# Nanobody substitutions against a restriction endonuclease S subunit

Target, restriction endonuclease subunit S from the Terrabacteria group (possibly one domain of it): MAKINTDSWTAFKLSDIFFMSNTKSIVQKSIIPDSGTIPYVTAQAGNNGILTYIDCPSEWLDSGNCIMIGGKTLTFSYQAVSFCSNDSHNIALYLKDSTKATEPIYLFLIVALRAALSQKYSWGDSISMKRIKSESFYLPTTKSGSPDWEYMNLYMKKVLASAKDHLDCLLPVSI

Starting nanobody: DVQLVESGGGLVQPGGSLRLSCAASESITNGDIMAWYRQGPGEQRELVAVIINEDTTYYADSVKGRFTISRDNAKNMVYLLMSNLRPEDTAVYYCNRYNGEPWGQGTQVTVSS

The target site includes a strand running from Phe19 to Asn22, loop residues Lys24 and Leu61 to Gly64, helical Ser58 and Glu59, and the stretch from Tyr94 to Ser98. The nanobody binder meets it with all three CDR loops and framework Leu47. Numbering is sequential along each chain, not by an antibody scheme.

All structures and shifts in binding here are computed, and none has been checked by experiment. Each trial alters the current lead and is compared with it.

## Trial 1: Thr57Arg

Binder Thr57, in CDR2, has no steady contact with the target. Arginine here is predicted to boost binding, and this variant becomes the current lead. Arg57 makes no lasting contact either, so the interface does not explain the gain.

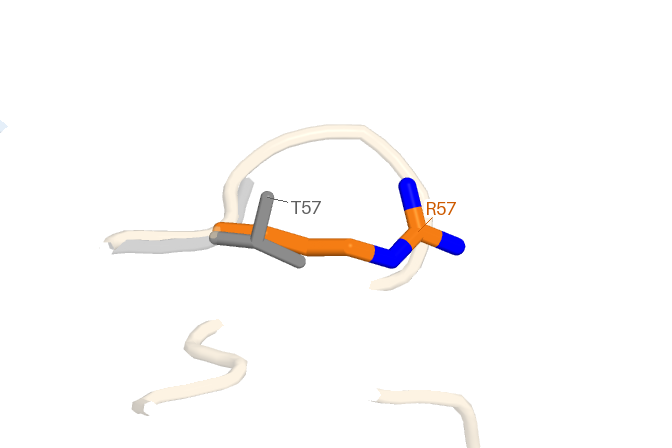
Thr57Arg, with no target residue near enough to draw; close-ups show the old side chain gray, the new one orange and target residues blue. Each close-up shows one of several predicted models, with close polar atoms joined by dashes; the text follows the consensus of the predictions, so the two can differ.

## Trial 2: Tyr58Leu

In CDR2, binder Tyr58 lies against target Phe19 and hydrogen-bonds to the Met20 backbone. The substitution is predicted to diminish binding sharply and is dropped. The variant cannot be placed reliably on the target, so its contacts are unknown. Leucine has neither ring nor hydroxyl, and both may help anchor CDR2.

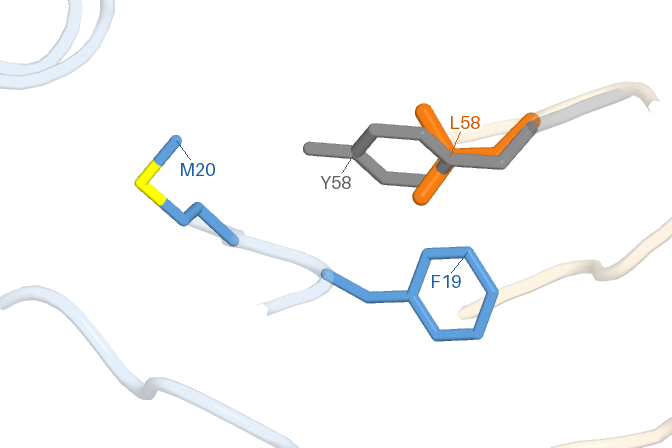
Tyr58Leu, overlaid on the earlier design's pose, with target Phe19 and Met20.

## Trial 3: Thr29Tyr

Binder Thr29, in CDR1, rests on target Ser58. Tyrosine is predicted to diminish binding, so threonine stays. Tyr29 still touches Ser58, but neighboring binder Asn30 loses its hydrogen bond to the target's Glu59 backbone. The larger ring may nudge the loop out of position.

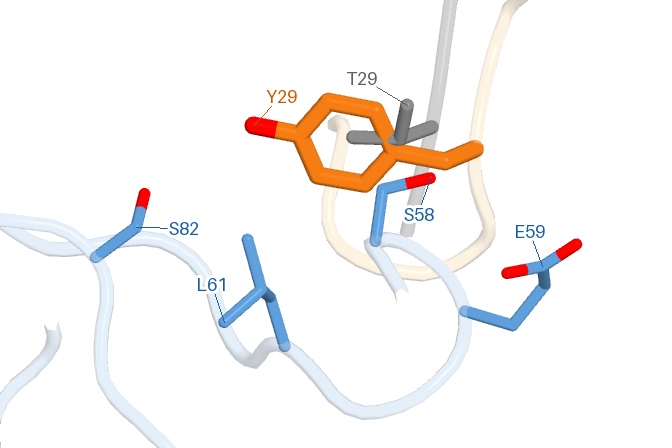
Thr29Tyr with target Ser58, Glu59, Leu61 and Ser82.

## Trial 4: Glu101Ser

Binder Glu101, in CDR3, forms no persistent target contact. A boost in binding is predicted for serine, which joins Arg57 in the current lead. Ser101 also stays clear of the target, and binder Asn99 stops touching target Ser98, so contacts do not account for the result. Both this substitution and Thr57Arg make the binder's net charge more positive, which could suit a site containing Glu59, Asp62 and Asp97, but that is conjecture.

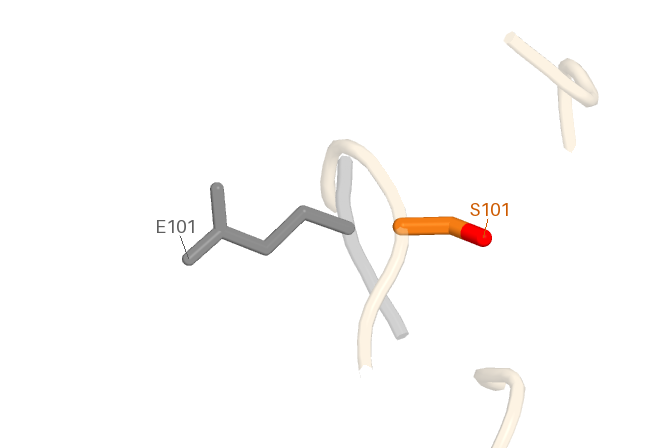
Glu101Ser, with no target residue near enough to draw.

## Trial 5: Thr56Phe

Binder Thr56, in CDR2, both nestles against target Ser21 and hydrogen-bonds to it. With phenylalanine, predicted binding diminishes, and the lead is unchanged. The ring touches target Ser21 and Asn22 but cannot keep the hydrogen bond, and binder Asn53 loses its own bond to Ser21. The wider contact apparently fails to replace these polar links.

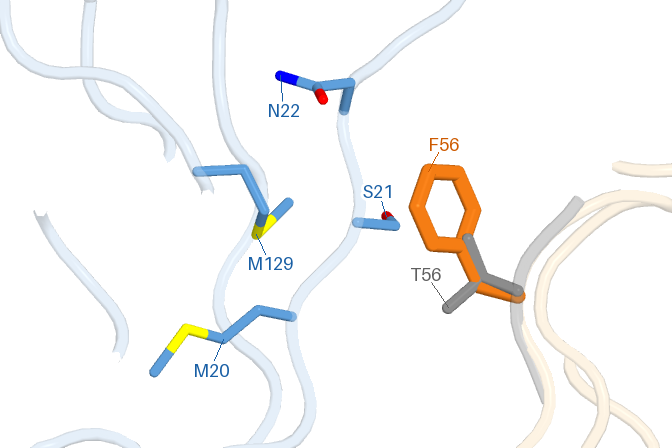
Thr56Phe with target Met20, Ser21, Asn22 and Met129.

## Trial 6: Tyr58Trp

Tryptophan replaces binder Tyr58, the partner of target Phe19 and the Met20 backbone. This is predicted to diminish binding and is not kept. Trp58 contacts target Phe19 and Lys96, and binder Ile52 now reaches Phe19, but the bond to Met20 disappears. Together with the leucine result, this suggests that a ring does part of the job and the hydroxyl completes it.

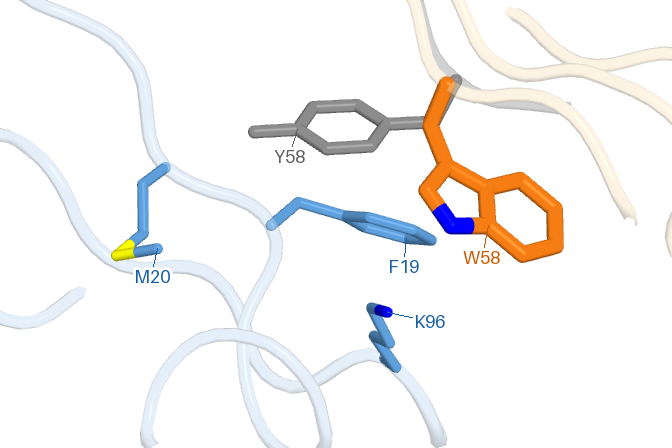
Tyr58Trp with target Phe19, Met20 and Lys96.

## Trial 7: Asn30Tyr

Binder Asn30, in CDR1, touches target Lys24 and Glu59 and hydrogen-bonds to the Glu59 backbone. Tyrosine is predicted to diminish binding greatly, so Asn30 remains. Tyr30 merely leans on Glu59, without the hydrogen bond or the Lys24 contact. A short amide probably fits a backbone partner that the long ring cannot line up with.

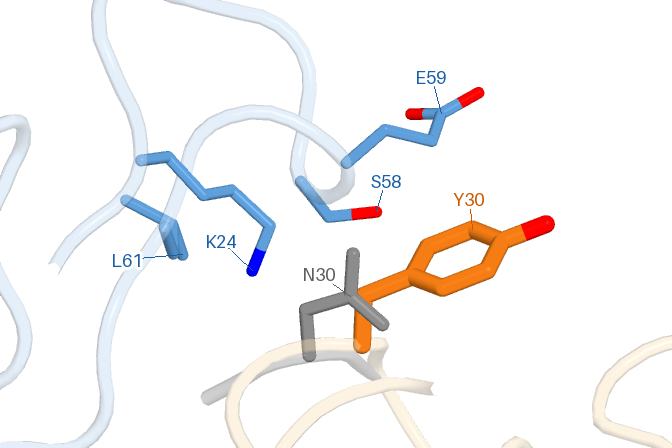
Asn30Tyr with target Lys24, Ser58, Glu59 and Leu61.

## Trial 8: Ile33Ala

In CDR1, binder Ile33 sits against target Ser63 and Tyr94. Trimming it to alanine diminishes predicted binding, and isoleucine is retained. Ala33 only grazes Ser63 and no longer reaches Tyr94. Binder Asn99 gains a hydrogen bond to target Asn65, seemingly too little to offset the lost nonpolar contact.

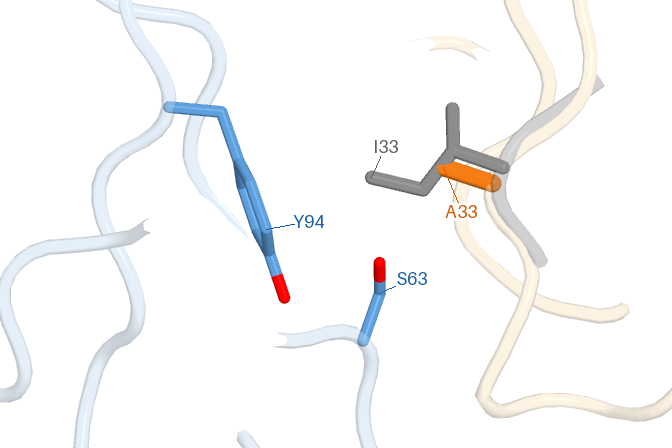
Ile33Ala with target Ser63 and Tyr94.

## Trial 9: Asn99Asp

Binder Asn99, in CDR3, brushes target Ser63, Gly64 and Asn65. Aspartate is predicted to diminish binding and is set aside. Asp99 holds no steady target contact. Since the shape hardly changes, the likely cost is the added negative charge or the loss of the amide's hydrogen-bond donor.

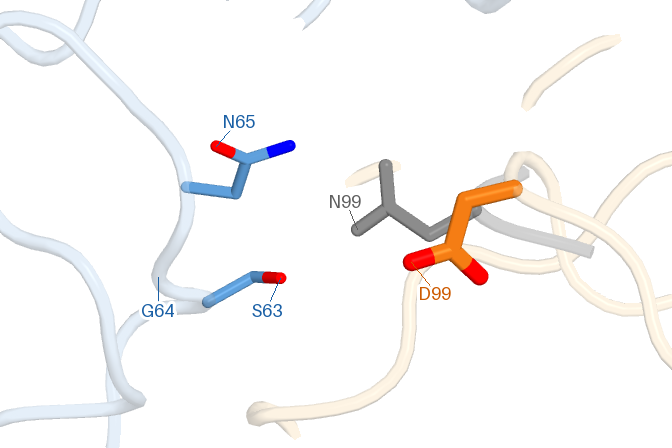
Asn99Asp with target Ser63, Gly64 and Asn65.

## Trial 10: Gly31Leu

Binder Gly31, in CDR1, hydrogen-bonds through its backbone to target Ser63. Leucine is predicted to diminish binding steeply, and the lead keeps glycine. Leu31 preserves the bond and lies against target Leu61, Asp62, Ser63 and Ser82, while binder Ile52 and Tyr98 pick up target Phe19 and Leu95, respectively. However, binder Thr29 leaves target Ser58, and Asn30 loses both Lys24 and its bond to Glu59. Making room for a side chain appears to displace CDR1.

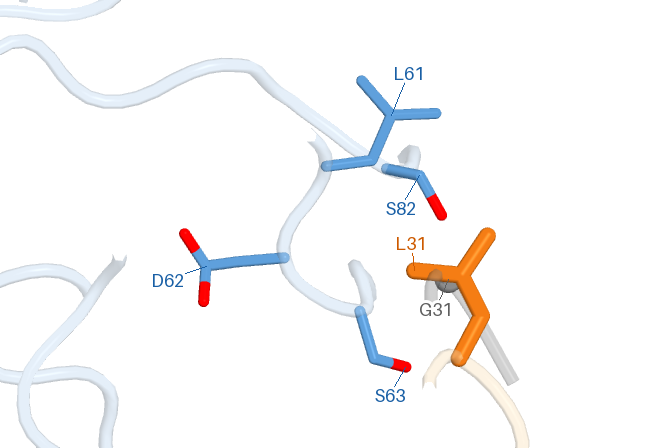
Gly31Leu with target Leu61, Asp62, Ser63 and Ser82.

## Trial 11: Ile33Lys

Lysine takes the place of binder Ile33, which contacts target Ser63 and Tyr94. Binding is predicted to diminish markedly, so the substitution is discarded. Lys33 keeps both contacts and adds hydrogen bonds to target Ser63 and the Gly64 backbone. Binder Ile52 gains target Phe19, while Asn30 loses Lys24. The new bonds may not repay the cost of shielding a charge from water, and added positive charge is evidently not favored everywhere.

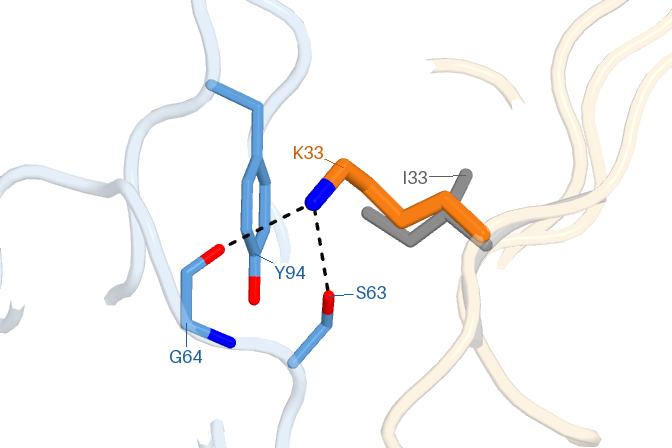
Ile33Lys with target Ser63, Gly64 and Tyr94.

## Trial 12: Ile52Leu

Binder Ile52, in CDR2, rests against target Ser21 and Tyr94. Leucine leaves predicted binding essentially unchanged, and the lead stands. Leu52 keeps Tyr94 and trades Ser21 for Phe19, while binder Tyr98 gains contact with target Leu95. Either isomer seems able to fill the space beside these aromatic rings.

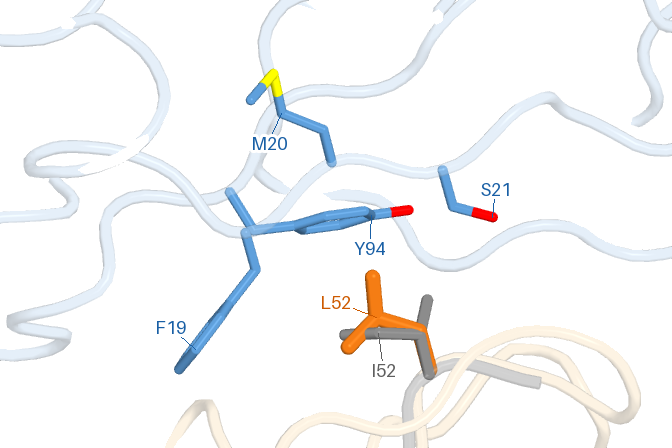
Ile52Leu with target Phe19, Met20, Ser21 and Tyr94.

## Trial 13: Thr56Asn

Asparagine replaces binder Thr56, which touches and hydrogen-bonds to target Ser21. The change is predicted to diminish binding and is not adopted. Asn56 keeps both interactions, while binder Tyr98 gains contact with target Leu95 and loses Phe19. The local contacts give no clear explanation, though threonine's compact, branched shape may matter alongside its polarity.

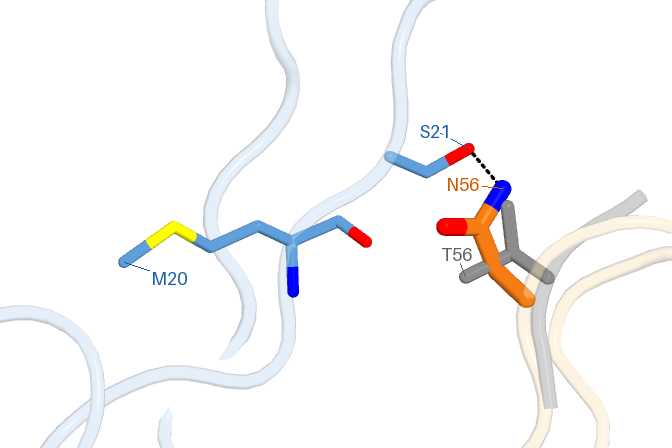
Thr56Asn with target Met20 and Ser21.

## Trial 14: Asn30Pro

Binder Asn30, which contacts target Lys24 and bonds to the Glu59 backbone, becomes proline. Predicted binding diminishes substantially, and asparagine stays. Pro30 touches target Ser58 and Glu59 but, like tyrosine, gives up Lys24 and the hydrogen bond. These shared losses probably underlie both results, and proline may also constrain the loop.

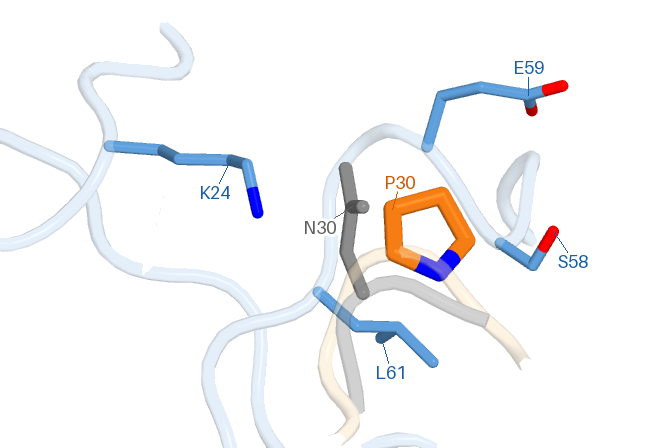
Asn30Pro with target Lys24, Ser58, Glu59 and Leu61.

## Trial 15: Thr56Leu

Leucine is tried in place of binder Thr56, the hydrogen-bonding partner of target Ser21. It is predicted to diminish binding severely and is left out. Leu56 still touches Ser21, but neither it nor binder Asn53 bonds to that serine, and Asn30 loses target Lys24 and its Glu59 bond. New contacts of binder Ile52, Tyr98 and Asn99 with target Phe19, Leu95 and Asn65, respectively, do not compensate. Such scattered changes suggest that the whole binder shifts.

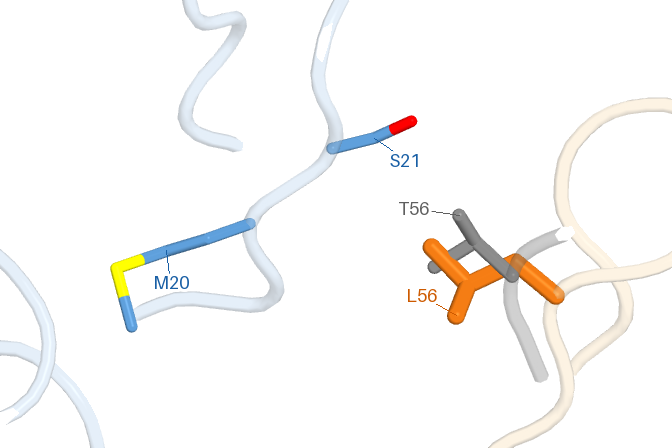
Thr56Leu with target Met20 and Ser21.

## Final design

The best design overall carries Thr57Arg and Glu101Ser: DVQLVESGGGLVQPGGSLRLSCAASESITNGDIMAWYRQGPGEQRELVAVIINEDTRYYADSVKGRFTISRDNAKNMVYLLMSNLRPEDTAVYYCNRYNGSPWGQGTQVTVSS

It is predicted to bind far better than the start, with a confidently modelled interface that remains much like the original.

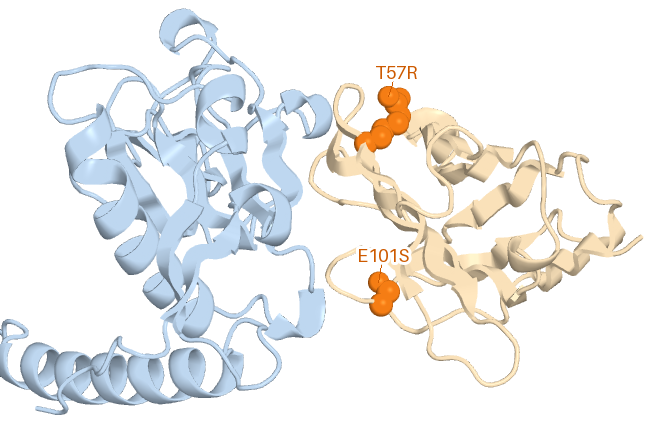
The final complex, target pale blue and binder pale orange, with the Thr57Arg and Glu101Ser side chains as orange spheres.

## What this target wants

The predictions favor a compact CDR1: small Thr29 at target Ser58, the Asn30 amide at the Glu59 backbone, glycine at 31 beside Ser63, and nonpolar Ile33 against Tyr94. In CDR2 they favor isoleucine or leucine at 52, threonine at 56 bonding to target Ser21, and tyrosine at 58 for Phe19 and the Met20 backbone. Binder Leu47, Val50 and Tyr98 also cover Phe19, while Asn53 bonds to Ser21 and Tyr98 to Leu95 and Ser98, though none of these is varied.

The predictions disfavor bulk at binder positions 29 to 31, proline at 30, alanine or lysine at 33, nonpolar residues or asparagine at 56, and aspartate at 99. Extra contacts do not help when existing hydrogen bonds are lost. The predicted gains come instead from Arg57 and Ser101, outside the direct interface.